A phenylalanine on one of the target's helices lay at the heart of this site, ringed by hydrophobic side chains from the binder. The target was a PNPLA domain-containing protein from Gammaproteobacteria, and its partner a 78-residue minibinder. Every structure and binding effect here was a computational prediction, not a laboratory measurement.

The target sequence: MGSQISIRAGAQALDFIRANGLPQESIKVMVGASGGPKWFVLSGLDKALLGEYFRNRTSPLDLIGTSAGSWRFSCYGQDDPLAAHERFEQGYLHTDYSEKPDPAEISHKARKLVENIVSPESVGQILNNPVFRFNLIAVRSHGLAASERKSLQMVGLGFAATGNLINRKHLSSFFTRTLFYHPTYETSEKPAFYHASDLPTERVRLTEANLVDAIMASGSIPAVMQGVKNISGAPAGCYRDGGITDYHFDMRFHQGDGLVLYPHFYSKMIPGWFDKALKHRRPLPQNTDNVVLVSPSQAFVDQLPYRKIPDRNDFARFTYDERVRYWKRVVDETRRLGDEFLELVSSNKVREVVKPL

The starting binder: DDFSDSFDSPFYNLLVELFVELMLEYFKEKGDEEIIEFLEEWLEKGLNVEEFIEYFEELYDKFGDDPFDDFYFDRFFF

The two are predicted to dock like this:
């Protein structure tokens, strides 16, 4: 049944799936995109992946995320990832703000959420996990983009947006991509995304001292939240949301045999945050030829309340009770996405329903 | 704050012009005539970075966060 879930694949992944189905061992990397509350639409898929598809996995799986995607994947690396996912989901779902919250309030509440997902006990679990190897991106901000004075920050962001309009490389005048990588890569083979070079990229090892700050920084949306300053082990500076450079990514995630599993909100990917209105700005085919993009179908979204997935405007659009009721309904409906994914894989019908990207 | 040291004139003057044009396009769609008038004046003047920052901060103080938050989230995050 392809009507609830959409499975699209790059050319190499498409050929693989049509010949072999989608066994969990074929997945070498997972990608988690920025999107704020949009992540709720992936709740059922995450539960299906953690509770069944990857349940007995013993081989490494490299995870890379930005923003909400990095927060989702911090759950995967814990000893009880479903319990962590529940803490994340419930904490996010019940987040409430004053009528006109300032960045300090939003950042404070977001940090409480991150600390509830990643408890002191969870830090070691994530950093020592031999299977789920957690990585995330945040960006170190430069000049006006680093300012906590909102008007100046907005000028910096505007300059970054217009520089990006000219050429994506101009993002590096305002932000340096910083990959916070799993410590196992000090002594084992690094994934292809470790070597990304489309933009200047700094690489910082995740440690007990910096894990929570890195996760917090990855989701610290410019203008909405405070930056995270001076993360331990990282170059000095103000760190903000990784979606700025890698909203839905445009990089090679994995080299060699094997596939990249990408649970996503949409059937399309937008490389950086400032590319949303740029129709021509899409990931290069060579970066996606081994990607399996799994997303809700339009038919599924059309059946949701308001015929949309959750998003940041829901905080302003609904009262607290209306928003919680709506987001809970979406979470409940996404069980069908998880169930359908598992059915397509176990029956090998995934071979028949997969479509090109 | 070290932003002034990195702003070599020709590139950043282009960014100023493009950013003002991006804001003008947005506020024309919204029909915010008072903001439109300021932005059109700025394009006619041809502001450098330092002038733009000063004028933008005055505009921001005059109209508050809301229209600029709306612009920002409608064009960049939404």
């Amino acid at each position: 049944m392809g009507s609830q879930i959409s499975i699209r694949a790059g050319a190499q992944a498409l050929d693989f799936i049509r010949a072999n189905g989608l066994p969990q061992e074929s997945i070498k990397v997972m990608v988690g995109a920025s999107g704020g509350p949009k992540w709720f639409v992936l709740s059922g898929l995450d539960k299906a992946l953690l509770g069944e598809y990857f349940r007995n996995r013993t081989s490494p799986l490299d995870l890379i995320g930005t923003s909400a995607g990095s927060w989702r994947f911090s759950c995967y690396g814990q000893d009880d990832p479903l319990a962590a996912h529940e803490r994340f989901e419930q904490g996010y779902l019940h987040t409430d703000y004053s009528e006109k919250p300032d960045p300090a309030e939003i950042s404070h509440k977001a940090r409480k959420l991150v600390e509830n997902i990643v408890s002191p006990e969870s830090v070691g679990q994530i950093l020592n996990n031999p299977v789920f190897r957690f990585n995330l991106i945040a960006v170190r901000s430069h000049g006006l983009a680093a300012s906590e004075r909102k008007s100046l920050q907005m000028v910096g962001l505007g300059f970054a947006a217009t520089g990006n309009l000219i050429n994506r490389k101009h993002l590096s005048s305002f932000f340096t991509r910083t990959l916070f990588y799993h410590p196992t890569y000090e002594t084992s083979e690094k994934p292809a995304f470790y070597h990304a070079s489309d933009l200047p990229t700094e690489r910082v090892r995740l440690t007990e001292a910096n894990l929570v700050d890195a996760i917090m920084a990855s989701g610290s949306i410019p203008a909405v939240m405070q930056g995270v300053k001076n993360i331990s082990g990282a170059p000095a500076g103000c760190y903000r949301d990784g979606g700025i450079t890698d909203y839905h990514f445009d990089m090679r995630f994995h080299q060699g045999d094997g596939l990249v599993l990408y649970p996503h909100f949409y059937s399309k990917m937008i490389p950086g945050w400032f590319d949303k209105a740029l129709k021509h700005r899409r990931p290069l085919p060579q970066n996606t030829d081994n990607v399996v993009l799994v997303s809700p179908s339009q038919a599924f979204v059309d059946q949701l309340p308001y015929r949309k997935i959750p998003d940041r405007n829901d905080f302003a659009r609904f009262t607290y009770d209306e928003r919680v009721r709506y987001w809970k309904r979406v979470v409940d409906e996404t069980r069908r996405l998880g169930d359908e994914f598992l059915e397509l894989v176990s029956s090998n019908k995934v071979r028949e329903v997969v479509k090109p990207l | 704050d070290d932003f002034s040291d990195s702003f070599d004139s020709p590139f950043y003057n282009l960014l100023v012009e493009l950013f003002v044009e991006l804001m003008l396009e947005y506020f024309k769609e919204k029909g915010d005539e008072e903001i439109i008038e300021f932005l059109e004046e700025w394009l006619e003047k041809g502001l450098n970075v330092e002038e733009f920052i000063e004028y933008f901060e005055e505009l921001y103080d005059k109209f508050g966060d809301d229209p600029f938050d709306d612009f920002y989230f409608d064009r960049f995050f939404f």

That phenylalanine was target F159, met by the binder's first and third helices. The fourth helix reached from target K150 and M154 toward W273 and F274.

We began with D69H, at a fourth-helix aspartate that formed a salt bridge with target K150. Introduced into the starting design, it produced a predicted gain in binding and became the current lead. The histidine hydrogen-bonded to K150, while binder D65 settled against that lysine. With D65 supplying a negative charge, a second may have been unnecessary.

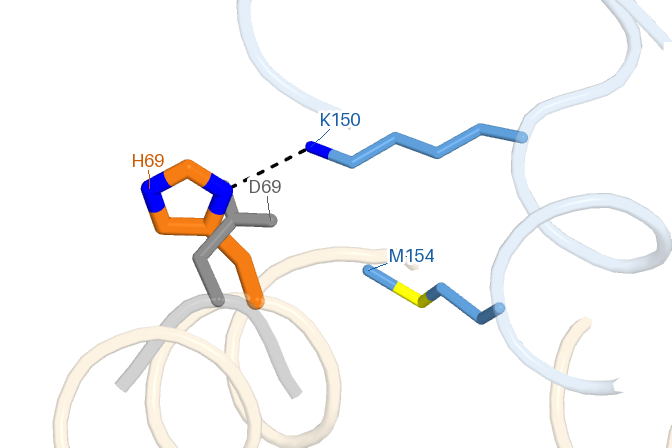
D69H near target K150 and M154, with the old side chain gray, the new one orange and target residues blue. Throughout, dashed lines are the polar contacts of just the one model drawn; the discussion ignores those that don't recur across predictions.

F3Q replaced a phenylalanine in the binder's opening loop that rested on target L144. This variant was predicted to be a worse binder than the current lead. Glutamine found no lasting contact, and binder L14 and H69 lost their contacts with target I166 and K150. A polar residue here may have unsettled the binder more widely.

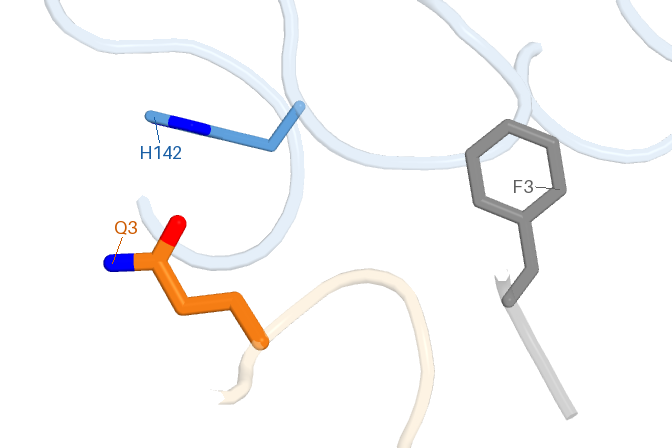
F3Q near target H142, with the old binder laid onto the new pose.

Next came F7L, F11Q and V16A together. Loop residue F7 had touched target L144, while first-helix F11 and V16 had touched H170 and F159, respectively. Per the model, the combination probably impaired recognition severely. A16 still reached F159, but L7 and Q11 had no stable partners, and binder L14 left I166. Losing the aromatic rings was a plausible cause, though this variant could not separate the replacements.

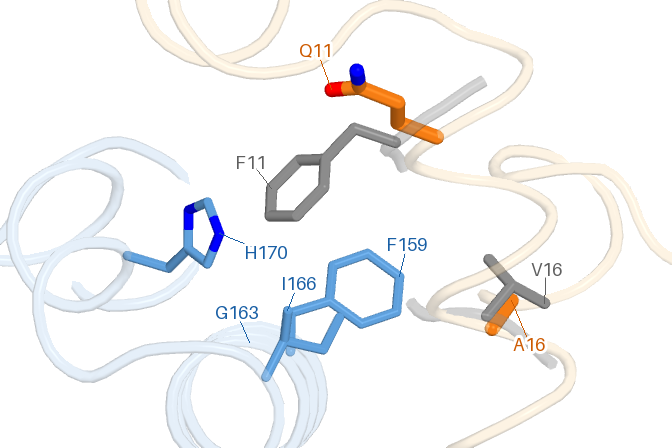
F11Q and V16A beside target F159, I166 and H170.

Another variant combined Y60F, Y72F and F76Y. Third-helix Y60 had touched target S151. In the fourth helix, Y72 lay against M154 and L157, and F76 against A161 and F274, with backbone hydrogen bonds to W273 and K276. The result was likely a better binder, and all three were carried forward.

F60 added target K150 and M154, F72 added G158, and binder F68 joined in at M154. Y76 kept the nonpolar contacts without those hydrogen bonds. Shedding hydroxyls at 60 and 72 perhaps suited the greasy surface around M154, but no replacement could take individual credit.

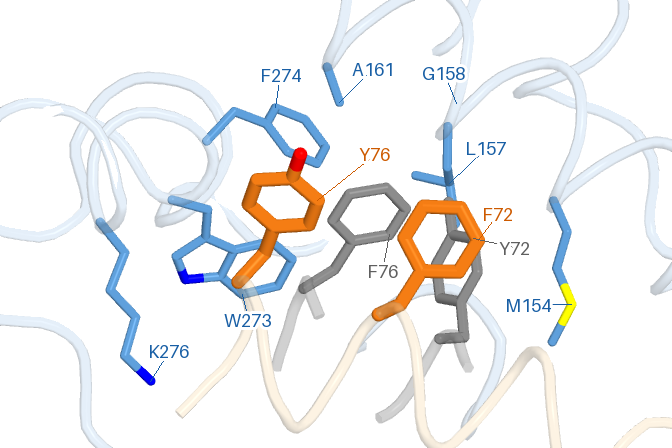
Y72F and F76Y among target M154, L157, G158, A161 and F274.

Then came F11E, E57K and Y76F. F11 had touched target H170, and Y76 had touched A161 and F274. Third-helix E57 had a salt bridge to R149, a hydrogen bond to S151 and a contact with L152. Judged against the current lead, the predicted hold was far looser. No reliable pose emerged, so there were no new contacts to read. Lysine facing arginine could have been repulsive, and a charge at 11 could have been costly too.

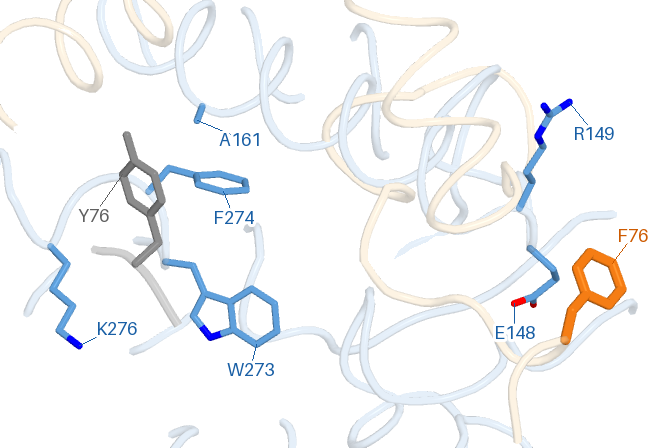
Y76F near target A161, W273 and F274, with the variant laid onto the earlier design's pose.

V16A was then tried alone, shortening the valine that touched target F159. It produced no net change in modelled binding, and valine stayed. Alanine still reached the ring, and the backbone of binder L15 gained a hydrogen bond to target T162. Position 16 apparently needed little bulk.

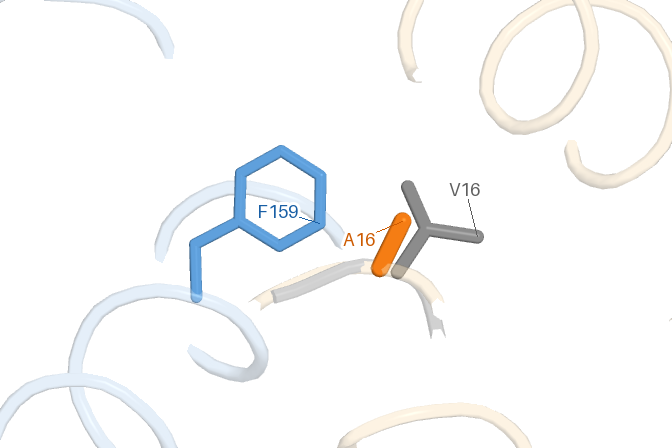
V16A beside target F159.

F11A removed the ring that lay against target H170. This variant was predicted to be a far worse binder than the current lead. Alanine kept no consistent contact, presumably being too short to reach. The ring's loss might therefore have been enough to explain both earlier combinations that replaced F11.

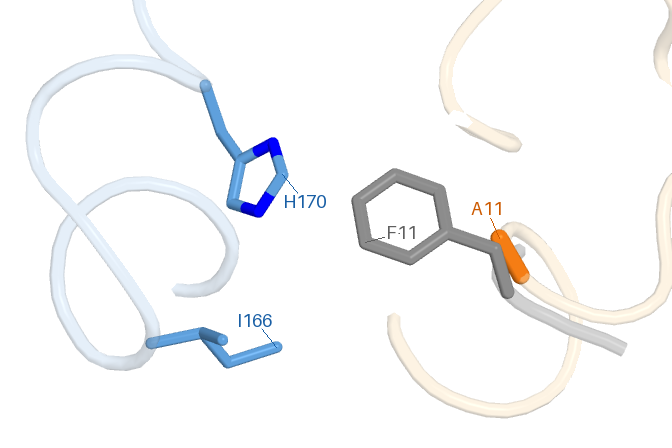
F11A near target I166 and H170.

F72M put a flexible chain in place of the ring covering target M154, L157 and G158. Per the model, it probably impaired recognition. Methionine kept M154 and L157 but missed G158; binder F60 also lost M154, and D66 its salt bridge to target K100. Glycine leaves a helix's backbone exposed, and a flat ring may have covered that patch better.

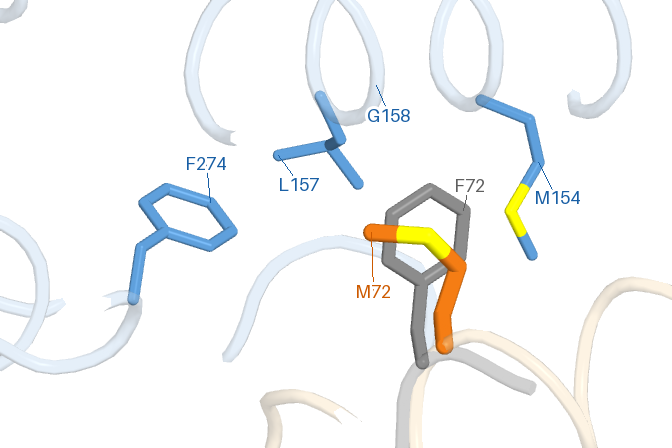
F72M beside target M154, L157 and G158.

With F60T, the question was the ring spanning target K150, S151 and M154. The answer was a likely poorer binder. Threonine only grazed S151, and a new contact between binder D65 and M154 apparently did not compensate. The short, polar side chain probably left too much surface uncovered.

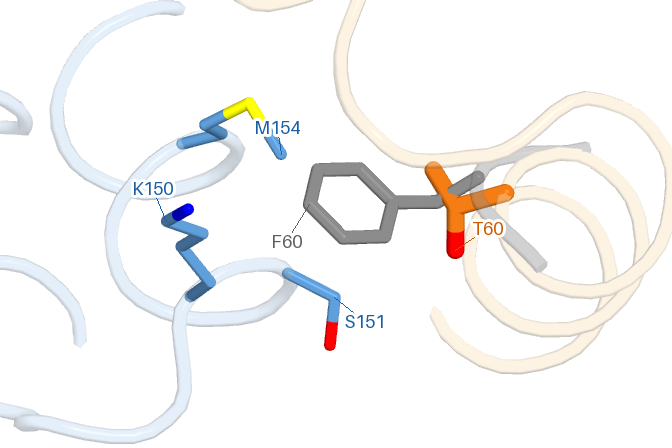
F60T near target K150, S151 and M154.

F3L returned to the loop phenylalanine that had rested on target L144. The predicted hold was neither firmer nor looser, and phenylalanine was retained. Leucine, like glutamine, had no lasting partner, so the L144 contact could not explain their different outcomes. Hydrophobic character may have mattered for another reason.

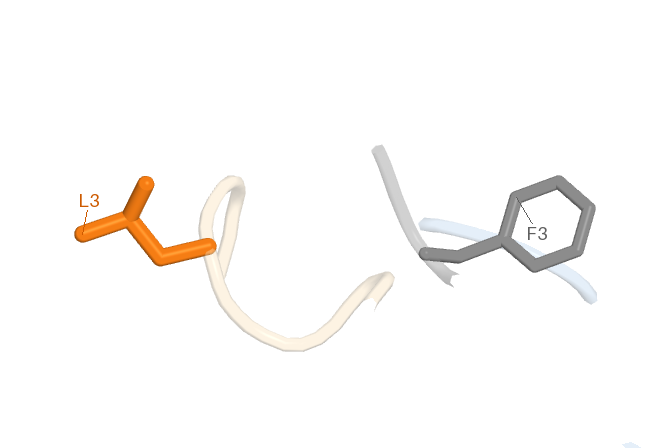
F3L, with the old binder laid onto the new pose and no target residue near enough to draw.

V16Y, F72D and F78Y came together. V16 had touched target F159, and F72 the stretch from M154 to G158. Terminal F78 had leaned on I221 and R312, its backbone hydrogen-bonded to K38 and K276. Introduced into the current lead, they produced a large predicted loss in binding. The complex could not be placed with confidence. Burying aspartate on a nonpolar patch was a natural suspect, although either tyrosine might have contributed.

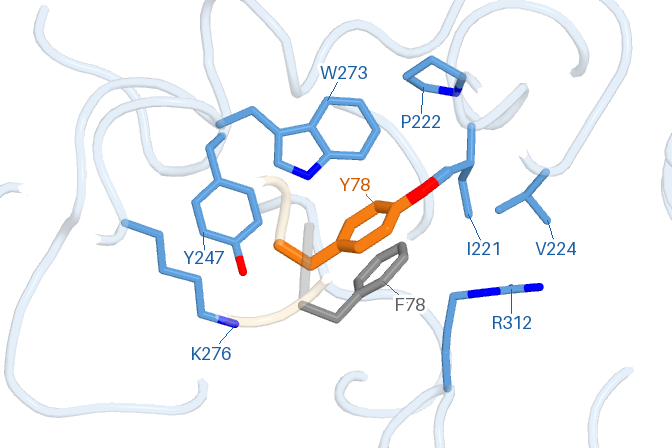
F78Y near target I221, K276 and R312.

R75Q changed a fourth-helix arginine that only brushed target K276 and A277. The variant was modelled to be about as good a binder as the current lead and was set aside. Glutamine brushed the same residues just as lightly, suggesting that the charge mattered little here.

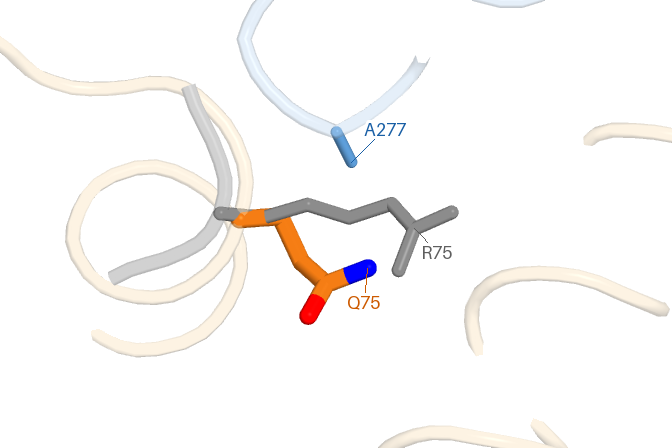
R75Q near target A277.

F77W enlarged a fourth-helix ring nestled among target L157, P222, W273 and F274. Per the model, it probably left recognition intact, and phenylalanine stayed. Tryptophan kept those neighbors, added I221 and hydrogen-bonded to the P222 backbone. The pocket seemed to accept either ring, and the contacts did not explain why the additions brought no gain.

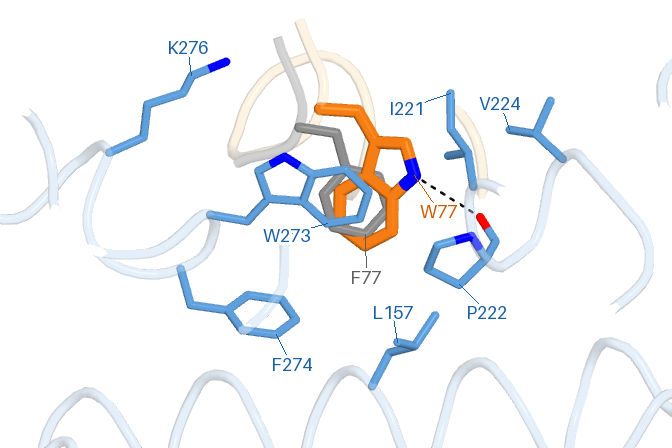
F77W among target L157, I221, P222, W273 and F274.

F78N replaced the terminal ring that leaned on target I221 and R312. This was likely a better binder, and it became the current lead. Asparagine preserved the backbone hydrogen bonds to K38 and K276, touched N313, and hydrogen-bonded to the backbones of R312 and N313. Binder F77 took over I221, and the backbones of Y76 and F77 bonded to target W273 and R312, respectively. A small amide seemed to suit this polar corner, outweighing lost contacts with target F174 and V224.

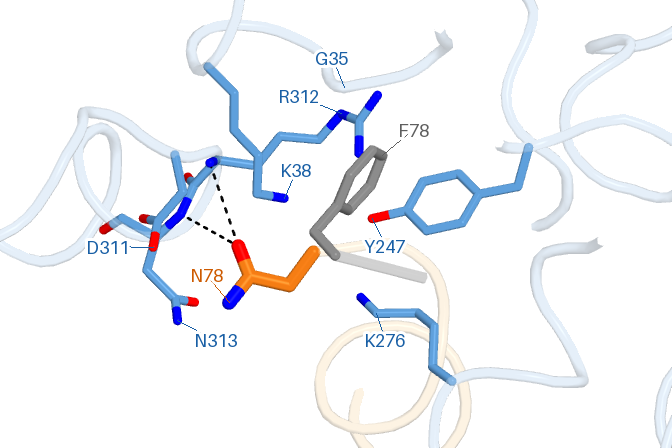
F78N among target K38, K276, R312 and N313.

D65E lengthened the fourth-helix acid that lay against target K150 in a salt bridge. The predicted hold was neither firmer nor looser, so aspartate remained. Glutamate made the same contacts, while hydrogen bonds shifted around binder N78. Either acid apparently could reach the flexible lysine.

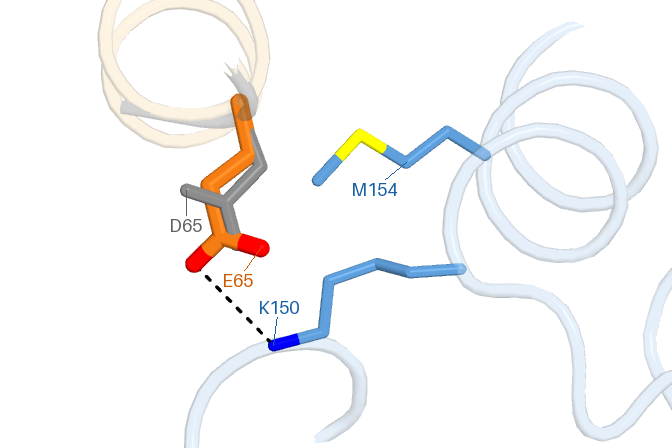
D65E near target K150 and M154.

The best design overall thus carried Y60F, D69H, Y72F, F76Y and F78N. It was predicted to bind far better than the start, with a confidently modelled interface in which H69 now rested on target A223.

Its sequence: DDFSDSFDSPFYNLLVELFVELMLEYFKEKGDEEIIEFLEEWLEKGLNVEEFIEYFEELFDKFGDDPFHDFFFDRYFN

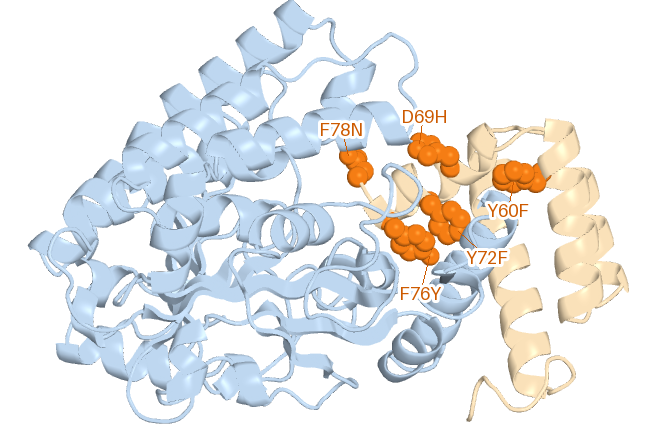
The final complex, with the target pale blue, the binder pale orange and side chains that differ from the start as orange spheres.

So what did this target want? The predictions favored broad hydrophobic cover of its helical face, with phenylalanine at binder position 11 against target I166 and H170, at 60 over K150 through M154, and at 72 over L157 and G158. Binder L15, F19, V49 and F52 surrounded target F159, though they were never varied, and aromatics at 76 and 77 met target F274.

Around the edges, the favored design was polar: histidine at 69, either acid at 65 for target K150, acids at 57 and 66 for R149 and K100, and asparagine at 78 for the backbone of R312 and N313. Positions 16 and 75 tolerated alanine and glutamine, respectively. The predictions argued against giving up the rings at 11, 60 and 72 or putting glutamine at 3, and, less certainly, against charge at 72 or a reversed charge at 57.